Scientist: The site on this target, an addiction module antidote protein from Imperialibacter, mixes acidic side chains with exposed hydrophobic ones. A binder has to cover the greasy parts without burying charges unpartnered, and our candidate is a 70-residue minibinder.

The target: MEKTDEFDKWLKKLKDNRAKAKILFRIQRIEEHGNYGKSTKSHFRNMKKMKTTKFDIAEYLDDDDMIAEYLNNVLEEGETSDIIAALGHVAKAQGMSKIAAETGLSRPSLYKALSHGSKPQFETILKVLRAVGGHLNVKTIQG

The starting binder: SKEAEIAHLERTISKISLQKMLNQRMVAFLKARKKRTKRQKKFLKPSKRYIKEFKAMIAQKQQMIAELQQ

Predicted complex (target, then binder):
Amino acid sequence: MEKTDEFDKWLKKLKDNRAKAKILFRIQRIEEHGNYGKSTKSHFRNMKKMKTTKFDIAEYLDDDDMIAEYLNNVLEEGETSDIIAALGHVAKAQGMSKIAAETGLSRPSLYKALSHGSKPQFETILKVLRAVGGHLNVKTIQG
Amino acid sequence: SKEAEIAHLERTISKISLQKMLNQRMVAFLKARKKRTKRQKKFLKPSKRYIKEFKAMIAQKQQMIAELQQ
Repeated sequence: MEKTDEFDKWLKKLKDNRAKAKILFRIQRIEEHGNYGKSTKSHFRNMKKMKTTKFDIAEYLDDDDMIAEYLNNVLEEGETSDIIAALGHVAKAQGMSKIAAETGLSRPSLYKALSHGSKPQFETILKVLRAVGGHLNVKTIQG
Repeated sequence: SKEAEIAHLERTISKISLQKMLNQRMVAFLKARKKRTKRQKKFLKPSKRYIKEFKAMIAQKQQMIAELQQ
């Protein structure tokens, strides 16, 4: 069983008790120009007009409490890919060169590990968390 | 197929809903703090606008699903 598979199982257990009470909505990380198939393109013409204004949360993650609140919210509600992207945003806010040095990764390796859709080793995730000043806590949701 | 397109729209709605929820929770967190940095104070106005934009995008995609189900 792969190490990322173990992380996915842990994350799923953490969130399962909350999923039953929520309308199932998912955020897709779609680059601004994804294709949706030709047969339906005329029905979805307006989707590109509704593209959001660029907003970079990393510009505002400028103390440990903001970083912790952001990461904890993503851990509660996000999928694995959302969590990896969130770690990328936090690493960017702290300085990618600094985080690379503290994790022992090259900058290119760090960028690749924290890119959307990446499946980094769990050890890498822990190293990045420690480098940004955090660590994992497990809480039961029932209570 | 229609089912695949609806599933894609539902995934997109879920992703936008996560971003909306994150912005809402971060705004609430900042409003509860006694001390905010200058940049944190500047977060509130853009985040409020993004929440409105995300709501509009969700509504648009829900309308697209409704049209596919006719």

How do they meet?

Colleague: Every structure and outcome here comes from computation, with no laboratory measurement behind it. The binder's first helix lies along the target from Asp65 to Asp82. Its connecting loop and the start of its second helix meet the target's Asp62 and Asp63, and that helix continues over the target's Phe55, Ile57 and Tyr60. We compare each variant with the parent, meaning the best design so far.

Scientist: Take three replacements in the binder's first helix: leucine in place of Ile16, histidine in place of Gln19 and arginine in place of Met26. Only Met26 has steady contacts, against the target's Met66, Glu69 and Tyr70. Would binding suffer?

Colleague: Yes, predicted binding suffers badly, and no reliable complex emerges. Arginine may put a charge where the target's methionine and tyrosine favor a nonpolar neighbor, but the three effects cannot be separated.

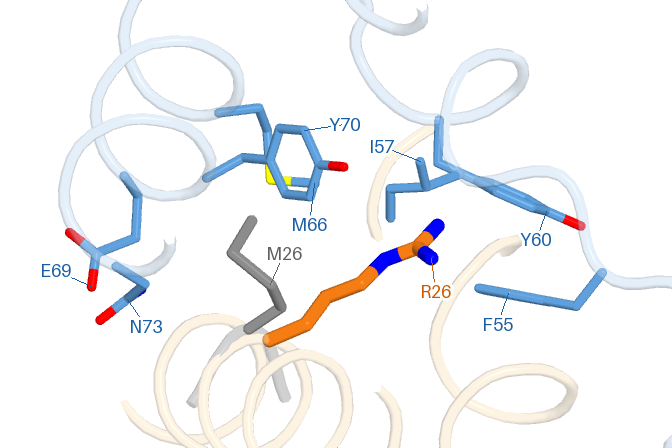
Arginine in place of Met26 near the target's Met66, Glu69 and Tyr70, with the old side chain gray, the new one orange and target residues blue. Throughout, dashed lines are the polar contacts of just the one model drawn; a bond that most other predictions lack is treated as absent in the text.

Scientist: Does a variant with just tryptophan in place of Gln19, which has no steady partner, hold the target more tightly?

Colleague: Seemingly not; its predicted grip loosens, and its placement becomes uncertain. Perhaps the large ring is hard to accommodate, though no lost glutamine contact explains the result.

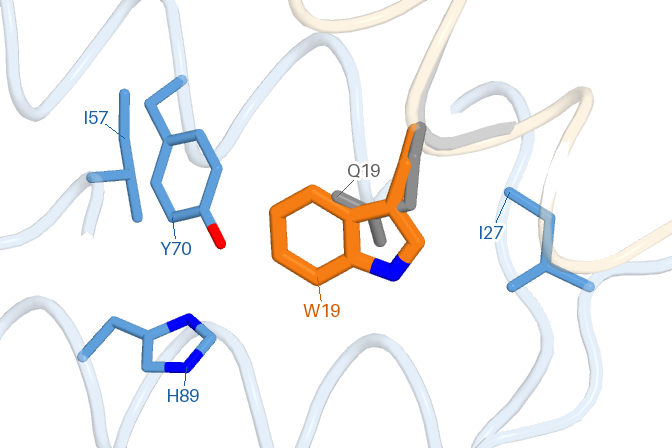
Tryptophan in place of Gln19, with the target's Ile27, Ile57, Tyr70 and His89.

Scientist: Arg11, also in the first helix, makes no lasting contact. True or false: tyrosine in place of Arg11 would outperform the parent.

Colleague: True, it is predicted to bind better, and it becomes the parent. Tyr11 only grazes the target's His116, but the binder shifts and its Lys15 gains a salt bridge to the target's Glu79. The benefit may come from that repositioning more than from the ring's own contact.

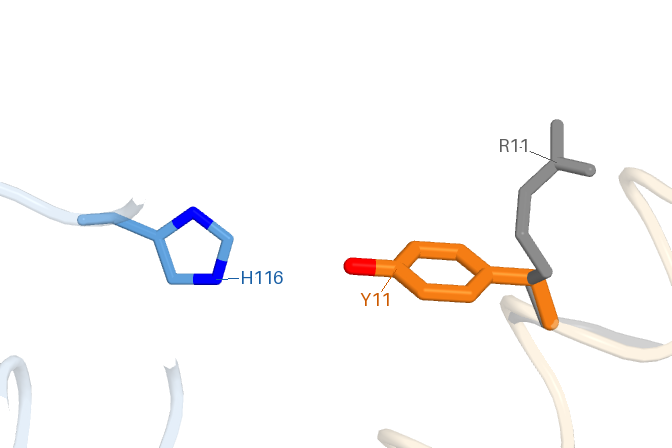
Tyrosine in place of Arg11, with the target's His116.

Scientist: Early in the second helix, Arg39 hydrogen-bonds to the backbone of the target's Glu59 and rests against its Tyr60 and Asp62. How does lysine in place of Arg39 change binding?

Colleague: It sharply erodes predicted binding, leaving no dependable pose. Since lysine keeps the positive charge, charge alone seems insufficient. Arginine's longer reach and flat guanidinium group, with several hydrogen-bond donors, probably suit that backbone contact.

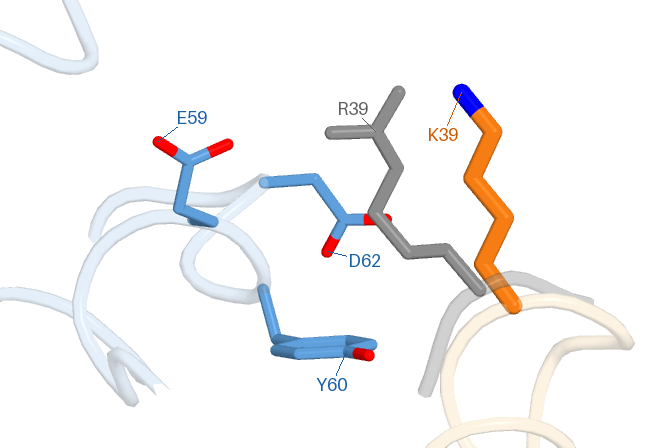
Lysine in place of Arg39, with the target's Glu59, Tyr60 and Asp62.

Scientist: Further along that helix, Phe54 has no steady target contact. Does tryptophan in place of Phe54 weaken the interaction?

Colleague: Yes, the modelled interaction weakens. The pose moves and tryptophan finds no partner either, so the contacts leave the cause open.

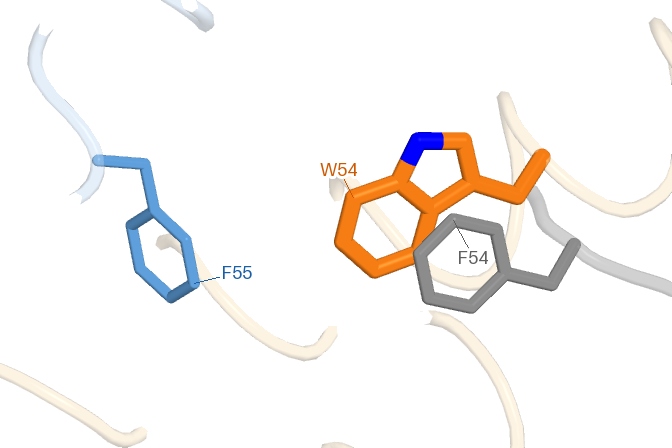
Tryptophan in place of Phe54, with the target's Phe55.

Scientist: Near the binder's amino terminus, Glu5 also lacks a partner. With lysine in place of Glu5, would binding suffer?

Colleague: No, it is expected to hold steady, and we keep the parent. The pose shifts, but lysine engages nothing. An acidic target apparently does not reward positive charge this far from its surface.

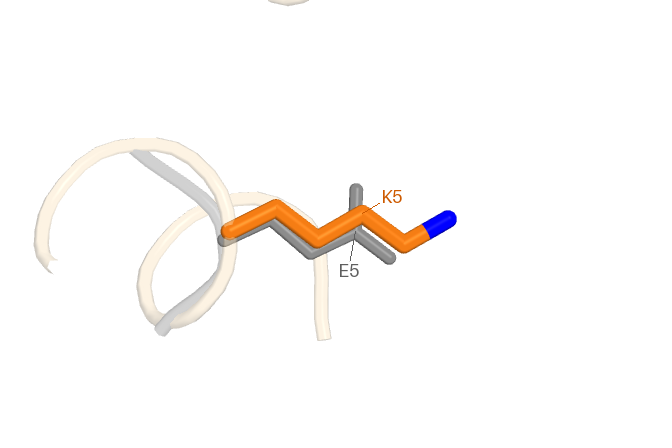
Lysine in place of Glu5, with no target residue close enough to show.

Scientist: Consider proline in place of Arg39, valine in place of Phe43 and methionine in place of Glu53, all in the second helix. Arg39 has its backbone hydrogen bond, Phe43 lies against the target's Phe55, Ile57 and Tyr60, and Glu53 brushes the target's Phe25. Is the hold tighter?

Colleague: Seemingly not; the computed grip is far looser, with no settled arrangement. Proline cannot donate arginine's hydrogen bond, and valine would cover less of the hydrophobic patch than phenylalanine. Either could contribute, and methionine's effect is unknown.

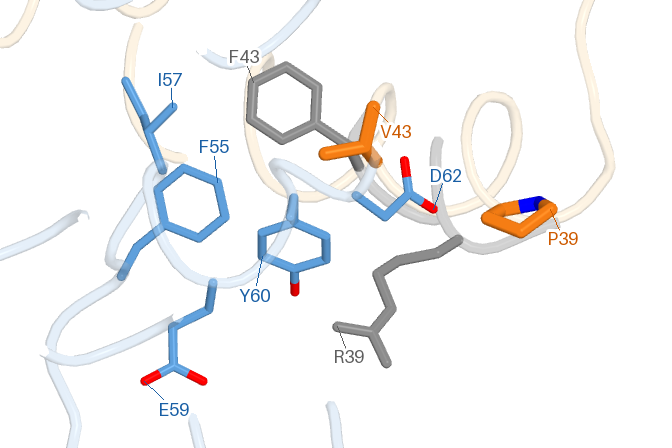
Valine in place of Phe43 and proline in place of Arg39, with the target's Phe55, Ile57, Glu59, Tyr60 and Asp62.

Scientist: Now take phenylalanine in place of Arg25, serine in place of Arg33 and glutamate in place of Arg49. In the first helix, Arg25 hydrogen-bonds to the target's Asn73 and forms salt bridges with its Glu76 and Glu77. Arg33, in the loop, pairs with the target's Asp63, while Arg49, in the second helix, has no steady partner. True or false: this variant would outperform the parent.

Colleague: False, it is predicted to underperform by a wide margin and cannot be placed with confidence. Removing salt bridges at two acidic patches while adding negative charge is a plausible cause, though no single replacement can be blamed.

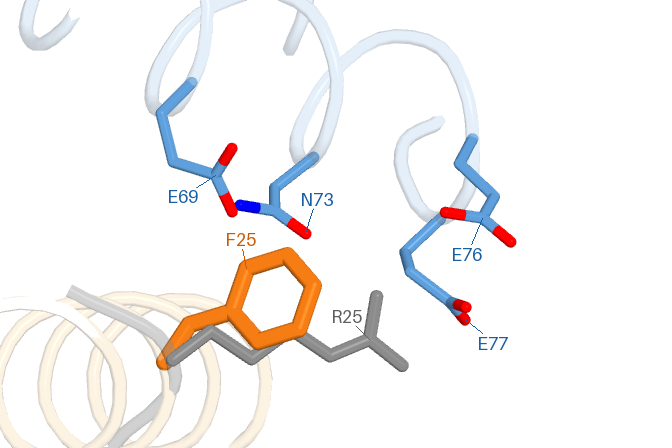
Phenylalanine in place of Arg25, with the target's Glu69, Asn73, Glu76 and Glu77.

Scientist: What does lysine in place of the unpartnered Arg49 do to binding by itself?

Colleague: It erodes binding severely in the prediction, and the pose is no longer trustworthy. The charge is preserved and there was no steady contact to lose, so the contacts offer no explanation.

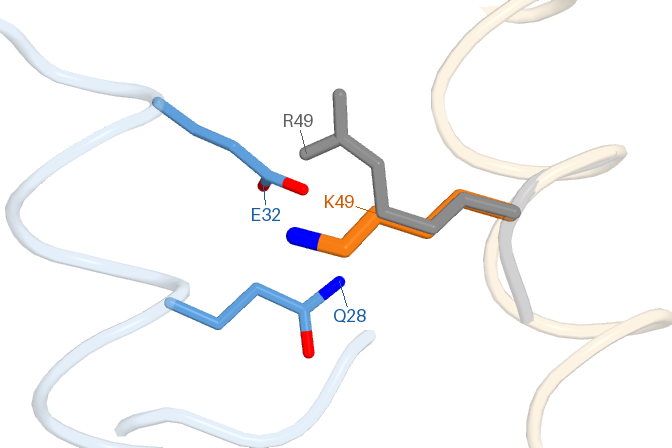
Lysine in place of Arg49, with the target's Gln28 and Glu32.

Scientist: Suppose we combine lysine in place of His8, isoleucine in place of Met21 and lysine in place of Arg39. In the first helix, His8 has no steady contact and Met21 leans on the target's Glu77; Arg39 meets the target's Glu59, Tyr60 and Asp62. Does that weaken the interaction?

Colleague: Yes, the predicted interaction is much weaker, with no credible docking. Lysine at position 39 does comparable damage alone, so we learn little about the other replacements, except that they fail to rescue it.

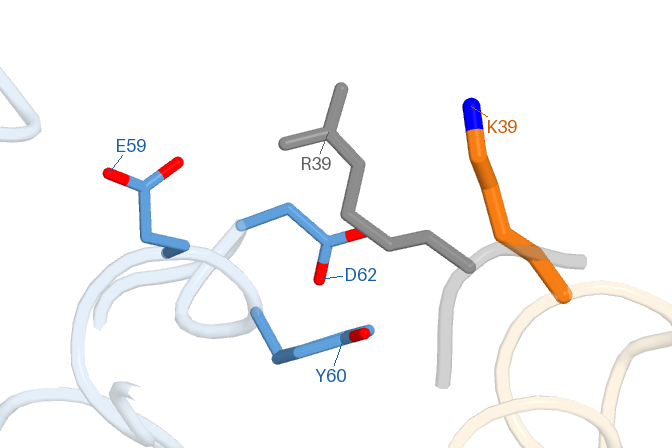
Lysine in place of Arg39, with the target's Glu59, Tyr60 and Asp62.

Scientist: Leu22, midway along the first helix, sits against the target's Asn73 and Val74. With methionine in place of Leu22, would binding suffer?

Colleague: Yes, modelled binding suffers greatly. Methionine keeps both neighbors and also reaches the target's Tyr70, but the binder shifts. Leucine's compact, branched shape probably seats the helix better, and touching more residues need not mean fitting better.

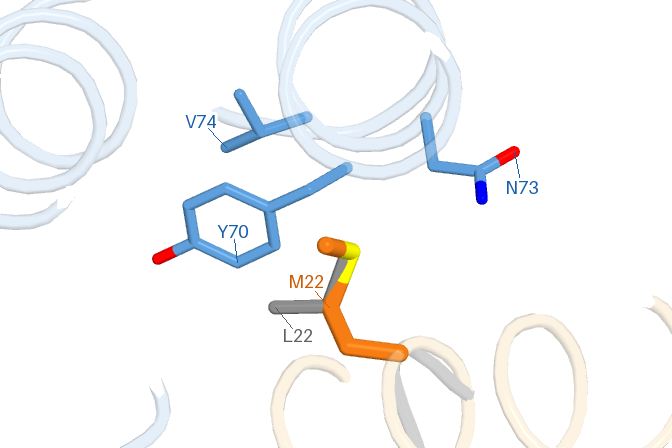
Methionine in place of Leu22, with the target's Tyr70, Asn73 and Val74.

Scientist: How about phenylalanine in place of Tyr11, isoleucine in place of Leu18 and glutamine in place of Glu53? Tyr11 and Glu53 only skim the target's His116 and Phe25, respectively, while Leu18, in the first helix, nestles against its Glu77, Gly78 and Asp82. Does this variant hold on more tightly?

Colleague: Seemingly not; its expected grip loosens dramatically, and no convincing complex forms. Isoleucine branches closer to the backbone and might fit poorly where leucine lies, but the other replacements could matter too.

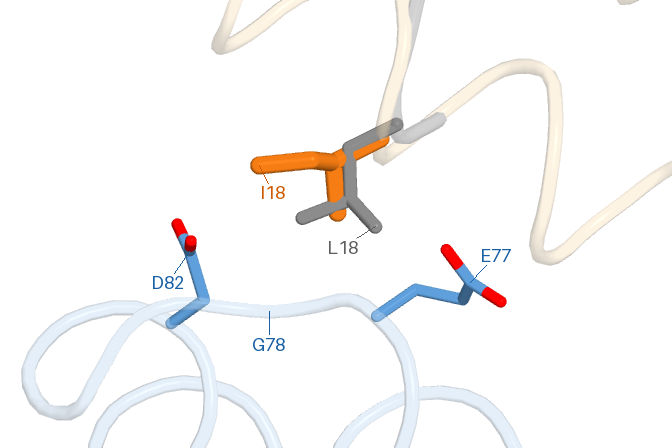
Isoleucine in place of Leu18, with the target's Glu77, Gly78 and Asp82.

Scientist: Take glutamine in place of Arg25, serine in place of Thr37 and glutamate in place of Ala66. Arg25 engages the target's Asn73, Glu76 and Glu77, the loop's Thr37 hydrogen-bonds to the target's Asp62, and Ala66, late in the second helix, has no steady contact. True or false: this would beat the parent.

Colleague: False, predicted binding falls far short, and the binder's position is unresolved. Glutamine can form hydrogen bonds but not salt bridges. Both variants lacking Arg25 fare badly, which suggests its charge matters, although each carries other changes.

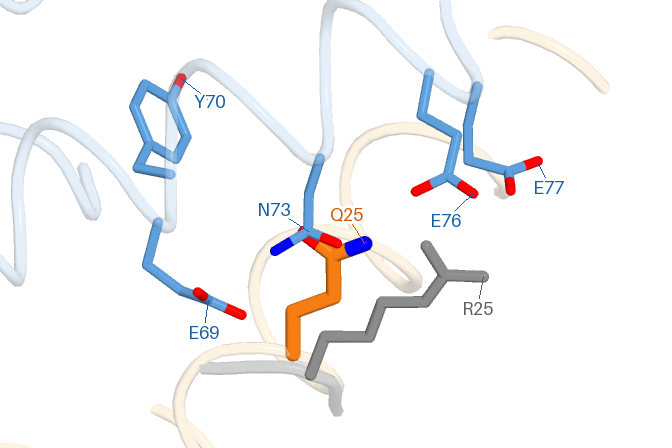
Glutamine in place of Arg25, with the target's Asn73, Glu76 and Glu77.

Scientist: Another variant has valine in place of Phe29, phenylalanine in place of Arg39 and glutamate in place of Arg49. Phe29, in the first helix, covers the target's Asp65, Met66 and Glu69; Arg39 bonds to the target's backbone, and Arg49 has no steady partner. How does binding change?

Colleague: Computed binding erodes steeply, without a reliable pose. Valine offers less surface, and phenylalanine cannot supply the lost hydrogen bond. Both arginine positions are sensitive even to lysine, so we cannot single out a cause.

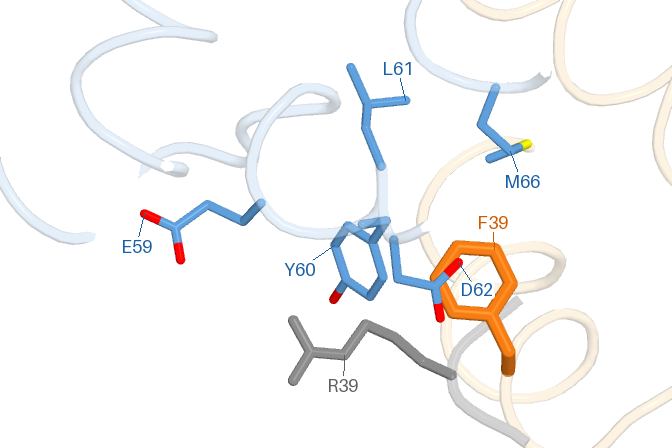
Phenylalanine in place of Arg39, with the target's Glu59, Tyr60 and Asp62.

Scientist: Consider tyrosine in place of His8, isoleucine in place of Glu53 and arginine in place of Lys61. His8 and the second helix's Lys61 have no steady contacts, and Glu53 just brushes the target's Phe25. Does this weaken the interaction?

Colleague: No, the predicted interaction tightens greatly, and this becomes the parent. The pose shifts and Ile53 settles against the target's Met50, while Tyr8 and Arg61 have no lasting partners. Trading a charge for hydrophobic packing may help, but the gain belongs to the three together.

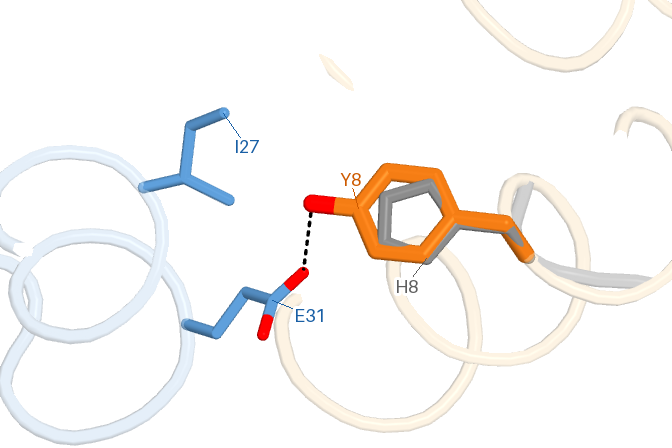
Tyrosine in place of His8, with the target's Ile27 and Glu31.

Scientist: In this parent, Leu22 still rests on the target's Asn73 and Val74. With phenylalanine in place of Leu22, would binding suffer?

Colleague: Yes, it is predicted to suffer heavily. The ring keeps those neighbors, and the binder's Arg33 gains a salt bridge to the target's Asp65. However, the binder's Leu18 loses the target's Gly78, its Asn23 loses the target's Ile57, and its Arg25 no longer hydrogen-bonds to the target's Asn73. As with methionine, a different shape here seems to disturb the helix's seating.

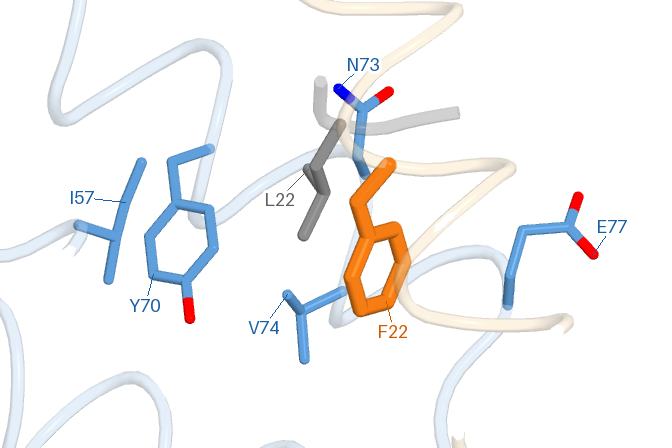
Phenylalanine in place of Leu22, with the target's Tyr70, Asn73, Val74 and Glu77.

Scientist: Which design comes out best overall?

Colleague: The one carrying Tyr8, Tyr11, Ile53 and Arg61. It is predicted to bind far better than the start, with a confidently modelled interface.

Its sequence: SKEAEIAYLEYTISKISLQKMLNQRMVAFLKARKKRTKRQKKFLKPSKRYIKIFKAMIAQRQQMIAELQQ

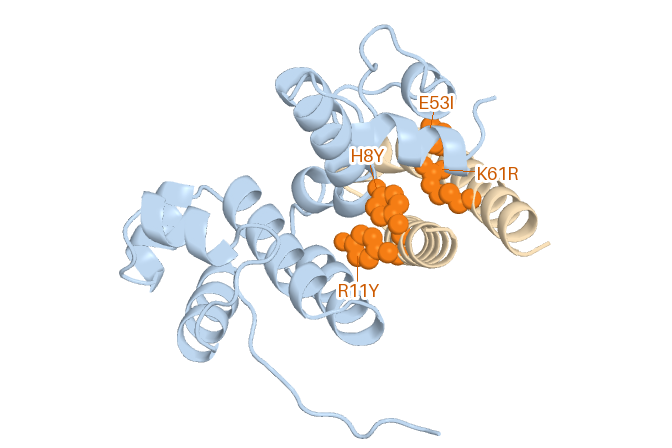
The final complex, with the target pale blue, the binder pale orange and side chains that differ from the start as orange spheres.

Scientist: So what does this target want from a binder?

Colleague: The predictions favor positive side chains placed directly at its acidic patches: the binder's Lys15 at the target's Glu79 and Asp82, Arg25 at its Glu76 and Glu77, and Arg33 at its Asp63. Binder position 39 favors arginine, which bonds to the target's backbone, while the binder's Thr37 and Gln40 supply hydrogen bonds around the target's Asp62.

They also favor well-fitted nonpolar packing. The binder's Leu18, Leu22, Met26 and Phe29 line the first helix, its Phe43 and Tyr50 cover the area around the target's Phe55, and its Ile53 reaches the target's Met50. Of these, only Leu22 is tested alone. Tyrosine at binder position 11 seems to help indirectly.

They argue against methionine or phenylalanine at binder position 22, tryptophan at 19 or 54, and lysine at 39 or 49. Here, neither a conservative replacement nor a position without contacts can be assumed safe.